# Reshaping an antibody against a phage regulatory protein

The surface covered by this antibody Fv is a cluster of short helices and loops on a phage regulatory protein from Methylovorus glucosotrophus. It mixes charged side chains, small nonpolar ones and a glycine-rich turn.

Target sequence: MFRMDKHQKNVVDQVISLIEGGRPALAAALDISEQAIHKWVKSGRIPTERVRDVEELINFQITRYEMRPDIYGTQPENKAA

Starting antibody: VH: QVQLVQSGAEMKKPGASVKVSCKASGYTFIVSIIHWVRQAPGQGLEWMGWIILDYDKTNYAQKFQDWVTMTRDTSINTAYMELRLRSDDTAVYYCARYNSGSNYDFLEDWGQGTLVTVSS VL: DIQMTQSPSFLSASVGDRVTITCRASQGIDSYLAWYQQKPGKAPKLLIYAASSLQRGVPSRFGGSGSGTEFTLTISSLQPEDFATYYCQQSFNTPYTFGPGTKVEIK

This is the structural model for those sequences.
């Protein structure tokens, strides 16, 4: 079950919270250091080159439009089939 | 609720190896890490390393780098810690894992511990 | 490696006392600090994560504070069941070192 605590303030925090093993597990899945993830936490920003990989890792529970609206703009409003 | 159940106590001689198992139940499939921590009698807690159950990836404390091998069998949700033993490796060995839902790393769920006694 | 220290190593206090245990990191670790309670013969039990967040099921008399390099665990009104050894652990970077522990005895 998804669990929020008082330290989940930005989209990076939300992404990490969807991964059972937390920051170390995200770092390992992306083959980067835990300190790199911590820098994302501090900035509140996932680097552009990582957005797609992260989106896929968490099964699109948080989208590129939420991670980097400054790059991708707003999510298209209607997804009717 | 996650439960971690470890294998039973072992008695070994220096130079032998021990393989401790840690079976997880309640496991989710989004990347999970098992940590191994030991405690010598009357002493503090010592972090040994971690293994990711879903990938072939480990991280060992430098002290254990050439001594420990952490493995897993994902078909039965079990992590293993194998250690080449020296006379000062008598300790209780714990497995533990992180709490889901936080970006701060902490060990919420612990196994019951496995006593490994090394005697000549 | 990040070295963790705790003070005091040992303390004795009466039921109802306020107890404060400190933990110090050799470099900044932000809020990547947890506190554990361990009773003899038992696995450690998580009390506090992220320096100040109380784990579910832990009595509200336990509290944590600090960031950077200095952290405290406080027991606002010590109870007989709080006899234990308390450990801090940093999780900023591997190896995830523990403090040496603070043993709390009830007078």

All structures and binding changes here came from computational predictions, and none was measured. Numbering runs sequentially along each chain, without an antibody-specific scheme. Antibody residues are marked heavy-chain or light-chain, and other residues are the target's. Each candidate was built on the baseline, the best design up to that point.

## 1. Light-chain position 96

The first replacement was Y to F at light-chain position 96, in CDR-L3. The starting antibody could not be placed reliably on the target, so the tyrosine had no known partners.

This was predicted to be an affinity-reducing change, and it was dropped. The placement remained uncertain, leaving no contacts to explain why losing the hydroxyl mattered.

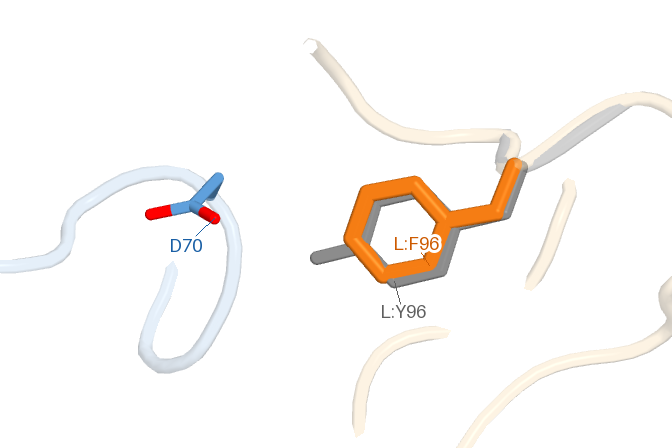
Light-chain Y to F at position 96 near target D70, with the old binder laid onto the new pose; in close-ups, old side chains are gray, new ones orange and target residues blue. These views use one predicted model apiece and draw its polar contacts as dashes; the discussion ignores those that don't recur across predictions.

## 2. Heavy-chain position 98

Next came Y to R at heavy-chain position 98, in CDR-H3, again with no dependable contacts to start from.

The variant was predicted to bind better and became the baseline. A well-defined complex emerged, with the arginine hydrogen-bonded to the backbone of target E20 and resting against G21. A long side chain rich in hydrogen-bond donors plausibly suited the exposed carbonyls of this turn.

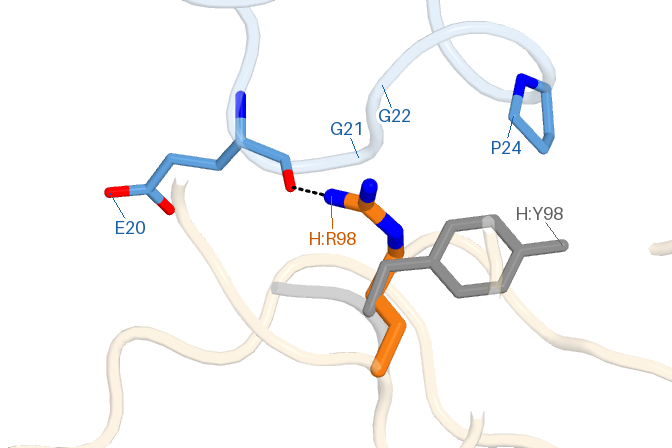
Heavy-chain Y to R at position 98, with target E20, G21, G22 and P24.

## 3. Heavy-chain 32, light-chain 32 and 92

This candidate combined S to R at heavy-chain position 32, Y to R at light-chain position 32 and F to L at light-chain position 92. The serine grazed target E20. The tyrosine lay against R23 and hydrogen-bonded to H38, while the phenylalanine covered Q35 and H38 and bonded to R23 through its backbone.

My read of the prediction was a loss in affinity, so the baseline stayed. The complex became uncertain again. Removing the aromatic rings around H38 or putting positive charge beside R23 could have been responsible.

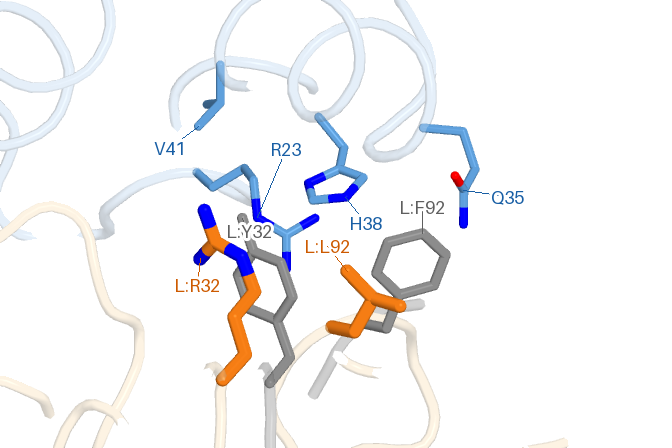
Light-chain F to L at position 92 and Y to R at position 32, with target R23, Q35, H38 and V41.

## 4. Heavy-chain 98 and 103, light-chain 96

The replacements were R to N at heavy-chain position 98, N to G at heavy-chain position 103 and Y to W at light-chain position 96. The arginine held the target's E20 turn, the asparagine touched Q8 and I16 and hydrogen-bonded to D13 and S17, and the tyrosine bonded to E34.

Predicted affinity stood below the baseline's, and the set was discarded. No reliable placement survived. Each replacement removed a hydrogen-bonding side chain from its partner, so none could be singled out.

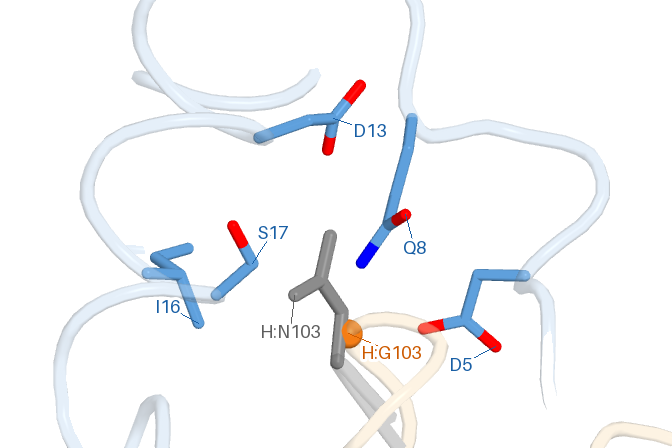
Heavy-chain N to G at position 103, laid onto the earlier pose, with target D5, Q8, D13, I16 and S17.

## 5. Heavy-chain position 33

Here the replacement was I to L at heavy-chain position 33, in CDR-H1, where isoleucine sat against target G21 and P24.

The change was predicted to enhance affinity and was kept. Leucine retained those neighbours and reached A25, suggesting that moving the branch point outward fitted this nonpolar patch better. Heavy-chain I30 also gained a backbone hydrogen bond with E20, although heavy-chain S102 lost its bond to D5.

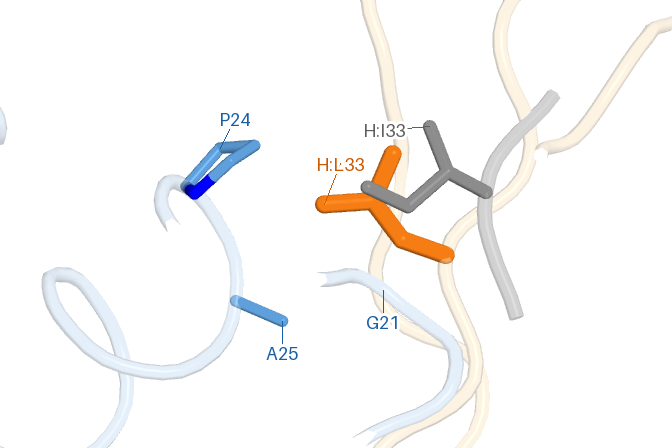
Heavy-chain I to L at position 33, with target G21, P24 and A25.

## 6. Heavy-chain position 97

This candidate tried R to F at heavy-chain position 97, at the base of CDR-H3. The arginine formed a salt bridge with target E20.

The variant was expected to bind worse and was set aside. Its position on the target was no longer clear, probably because a phenyl ring could not replace the charge partner of E20.

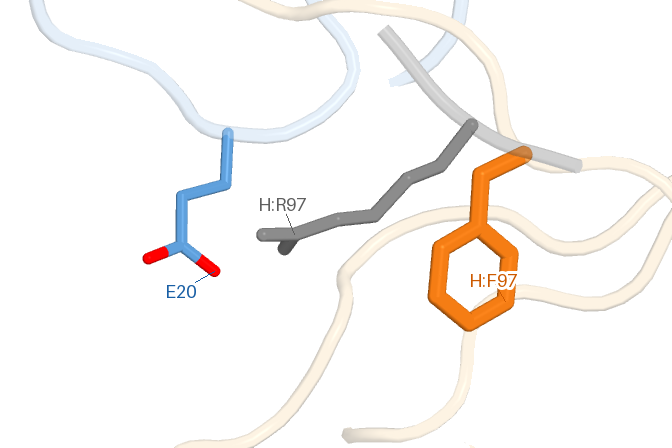
Heavy-chain R to F at position 97, with target E20.

## 7. Heavy-chain 29 and 31, light-chain 91

F to S at heavy-chain position 29 came with V to L at heavy-chain position 31 and S to T at light-chain position 91. The phenylalanine had no lasting target contact. The valine touched I19 and A25 and shared a backbone hydrogen bond with G21, while the serine's backbone bonded to R23.

I read this prediction as a large gain in affinity, and all three were carried forward. The new serine met E20, leucine extended to A29, and threonine kept the R23 bond. In CDR-H3, heavy-chain G101 and S102 gained bonds to S17 and D5, respectively. CDR-H1 may have seated better, but the credit belonged to the whole set.

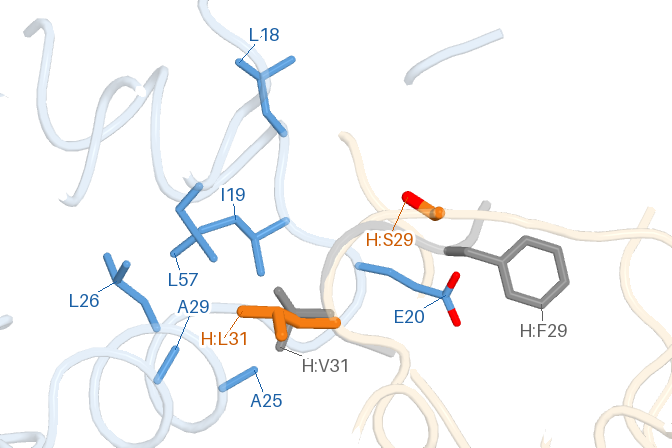
Heavy-chain V to L at position 31 and F to S at position 29, with target I19, E20, A25 and A29 among the neighbours.

## 8. Heavy-chain 103, light-chain 93

This candidate paired N to S at heavy-chain position 103 with N to I at light-chain position 93. The heavy-chain asparagine touched target H7 and I16 and hydrogen-bonded to D13. The light-chain one only skimmed R23, E34 and Q35.

Modelled affinity rose above the baseline's, and both were adopted. Serine kept the D13 bond and I16 contact with less bulk, while isoleucine brushed Q35. Light-chain S52 gained a backbone bond to K6, but other contacts faded, including heavy-chain L31 with A29. The contacts offered no clear explanation.

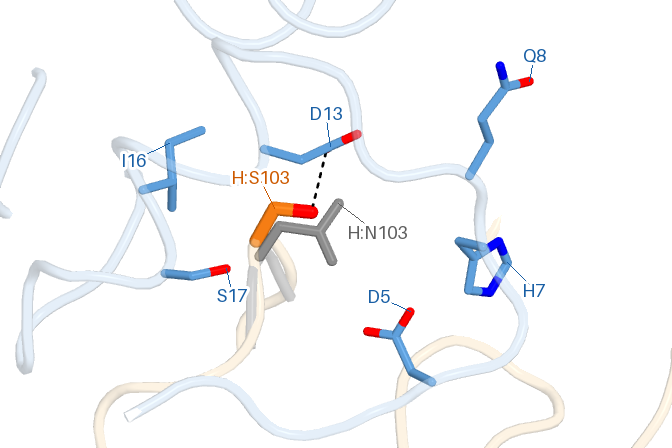
Heavy-chain N to S at position 103, with target H7, D13, I16 and S17 among the neighbours.

## 9. Heavy-chain 55 and 104

The heavy-chain replacements were Y to F at position 55, in CDR-H2, and Y to Q at position 104. The first tyrosine touched target A29 and hydrogen-bonded to its backbone, and the second leaned on H7.

The pair was predicted to be affinity-neutral, so the baseline stayed. Phenylalanine lost the bond but covered A28 and A29, while glutamine found no consistent partner. Either the lost contacts mattered little or the added packing offset them.

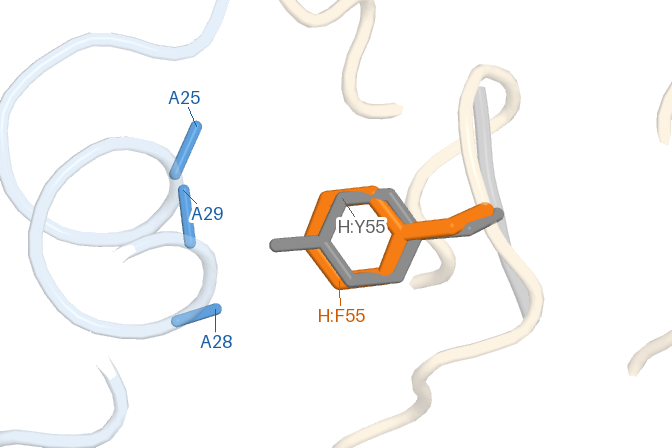
Heavy-chain Y to F at position 55, with target A25, A28 and A29.

## 10. Heavy-chain position 104

Y to F at heavy-chain position 104 changed only the tyrosine lying against target H7.

The variant was predicted to bind about as well and was not adopted. Phenylalanine made only glancing contact with D5 and H7, and small gains and losses appeared elsewhere. The hydroxyl seemed to contribute little.

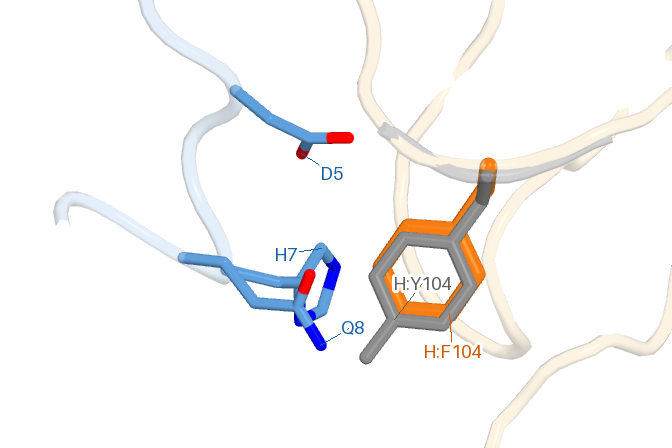
Heavy-chain Y to F at position 104, with target D5, H7 and Q8.

## 11. Heavy-chain 55 and 57, light-chain 53

This set comprised Y to R at heavy-chain position 55, K to N at heavy-chain position 57 and S to T at light-chain position 53. The tyrosine bonded to the backbone of target A29, and the lysine touched A28 and formed a salt bridge with target D31. The serine grazed D5, K6 and H7.

My read was a gain in predicted affinity, and this became the baseline. Arginine and asparagine stayed against A29 and A28, respectively, without the old polar links. Threonine settled against K6 and hydrogen-bonded to H7, while heavy-chain G101 gained bonds to D5 and Q8, and heavy-chain S103 to H7. A closer hold on the target's N-terminal loop may have outweighed the losses.

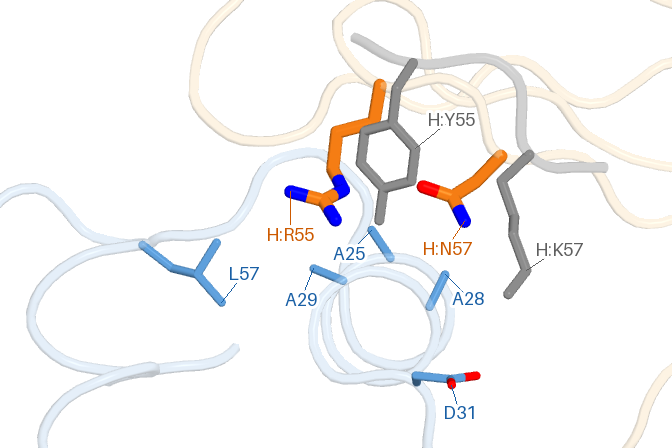
Heavy-chain Y to R at position 55 and K to N at position 57, with target A28, A29 and D31 among the neighbours.

## 12. Heavy-chain 52, light-chain 53 and 92

I to F at heavy-chain position 52 accompanied T to Q at light-chain position 53 and F to D at light-chain position 92. The isoleucine touched target A25, the threonine held K6 and H7, and the phenylalanine covered Q35 and H38.

Computed affinity fell below the baseline's, and none was kept. The new phenylalanine reached A28 and aspartate formed a salt bridge with R23, but glutamine lost touch with the target. The gains apparently did not repay the lost contacts around H7 and H38.

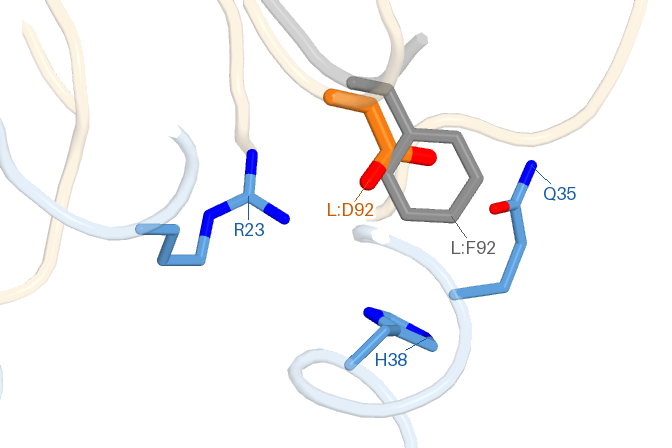
Light-chain F to D at position 92, with target R23, Q35 and H38.

## 13. Heavy-chain 31 and 32

The heavy-chain replacements were L to I at position 31 and S to D at position 32. Leucine lay against target I19 and A25, and serine hydrogen-bonded to E20.

The prediction marked this as affinity-reducing, and the baseline held. Isoleucine kept those contacts and added L57, whereas aspartate sat against E20 without the hydrogen bond. Repulsion between the carboxylates was a plausible cause, though the replacements were not tested separately.

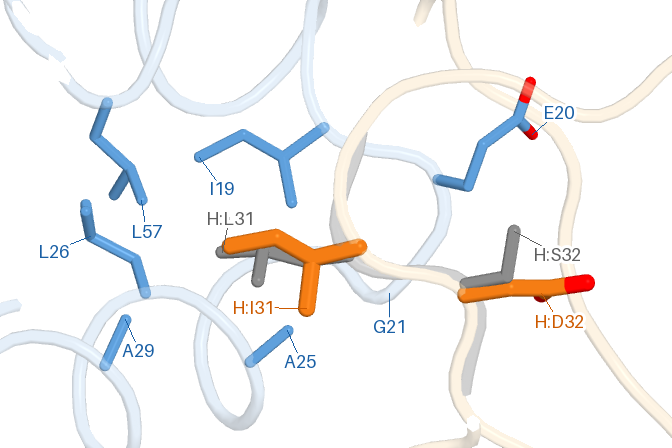
Heavy-chain L to I at position 31 and S to D at position 32, with target I19, E20, A25 and L57 among the neighbours.

## 14. Heavy-chain position 31

This candidate made L to D at heavy-chain position 31. Besides touching target I19 and A25, the leucine shared a backbone hydrogen bond with G21.

The variant was predicted to bind far worse and was rejected. Aspartate only skimmed E20 and G21, and neighbouring heavy-chain I30 lost its hold on I19 and E20. A charge at this greasy patch probably unseated that part of CDR-H1.

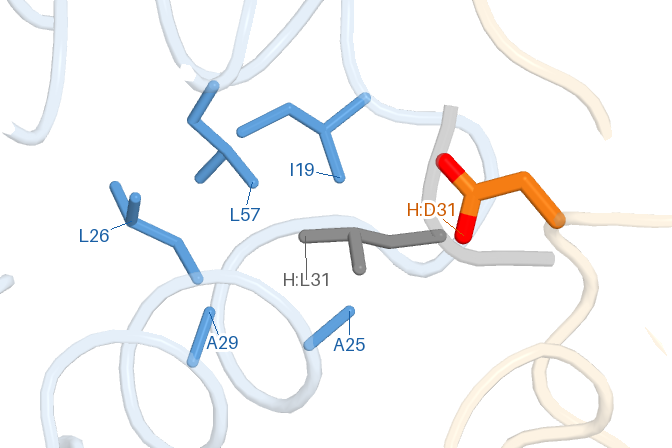
Heavy-chain L to D at position 31, with target I19, A25, L26, A29 and L57.

## 15. Heavy-chain 98 and 102, light-chain 49

R to G at heavy-chain position 98 came with S to T at heavy-chain position 102 and Y to F at light-chain framework position 49. The arginine hydrogen-bonded to the backbone of target I16, I19 and E20. The serine and tyrosine each bonded to D5.

I read the prediction as a loss in affinity, leaving the baseline unchanged. Glycine and threonine made only faint contacts, and phenylalanine touched R3 instead of D5. Losing the hydrogen bonds at both the turn and D5 likely contributed.

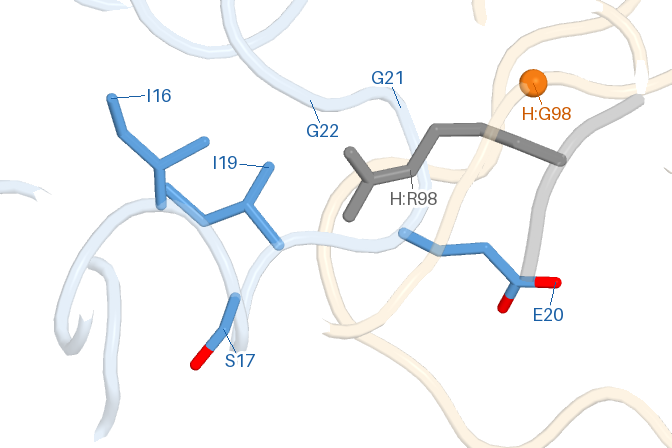
Heavy-chain R to G at position 98, with target I16, S17, I19, E20, G21 and G22.

## 16. Heavy-chain 33, 104 and 105

The heavy-chain replacements were L to F at position 33, Y to I at position 104 and D to T at position 105. Leucine covered target G21, P24 and A25, and tyrosine touched H7. Aspartate formed a salt bridge with R23 and hydrogen-bonded to its backbone.

Predicted affinity stood far below the baseline's, and the set was dropped. Phenylalanine kept leucine's neighbours, but isoleucine and threonine hardly reached the target. Since position 104 had tolerated other changes, I suspected the lost R23 bridge, although crowding by the new ring was also possible.

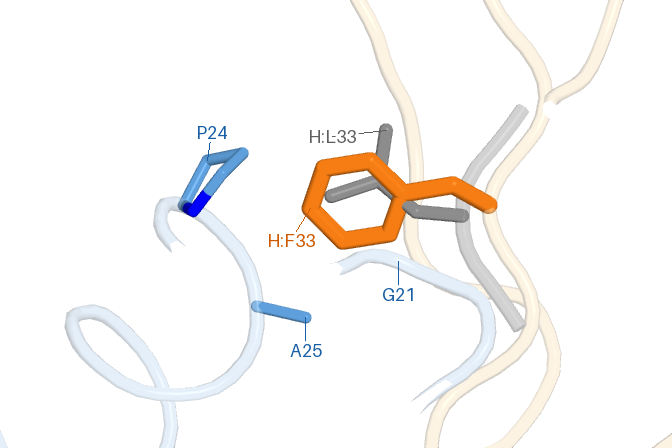
Heavy-chain L to F at position 33, with target G21, P24 and A25.

## The resulting design

Candidate 11 was the best overall, with a confidently modelled interface and far better predicted binding than the start. It carried heavy-chain S29, L31, L33, R55, N57, R98 and S103, with light-chain T53, T91 and I93.

Final antibody: VH: QVQLVQSGAEMKKPGASVKVSCKASGYTSILSLIHWVRQAPGQGLEWMGWIILDRDNTNYAQKFQDWVTMTRDTSINTAYMELRLRSDDTAVYYCARRNSGSSYDFLEDWGQGTLVTVSS VL: DIQMTQSPSFLSASVGDRVTITCRASQGIDSYLAWYQQKPGKAPKLLIYAASTLQRGVPSRFGGSGSGTEFTLTISSLQPEDFATYYCQQTFITPYTFGPGTKVEIK

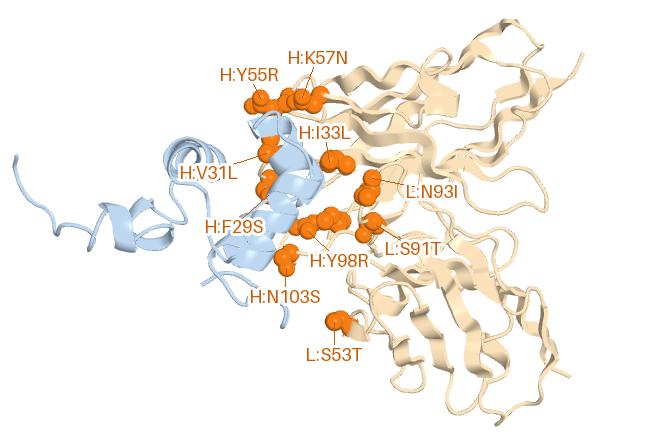
The final complex, with the target pale blue, the binder pale orange and side chains that differ from the start as orange spheres.

## What this target wants

The predictions favored a grip centred on the target's turn and helix from I19 to A25. That meant arginine at heavy-chain 97 for the charge of E20, arginine at heavy-chain 98 for the turn's backbone, and leucines at heavy-chain 31 and 33 for the nonpolar patch.

On evidence mostly from combined replacements, they also favored aspartate at heavy-chain 105 opposite R23 and aromatic rings at light-chain 32 and 92 around H38. Hydroxyl side chains suited the polar edges: heavy-chain S32 for E20, heavy-chain S102 and light-chain Y49 for D5, heavy-chain S103 for D13, light-chain T53 for H7 and light-chain Y96 for E34. Heavy-chain 55 and 104 appeared more tolerant.

The predictions argued against acidic residues at heavy-chain 31 and probably 32, against shortening heavy-chain R98, and against giving up the charge partners of target E20 and R23.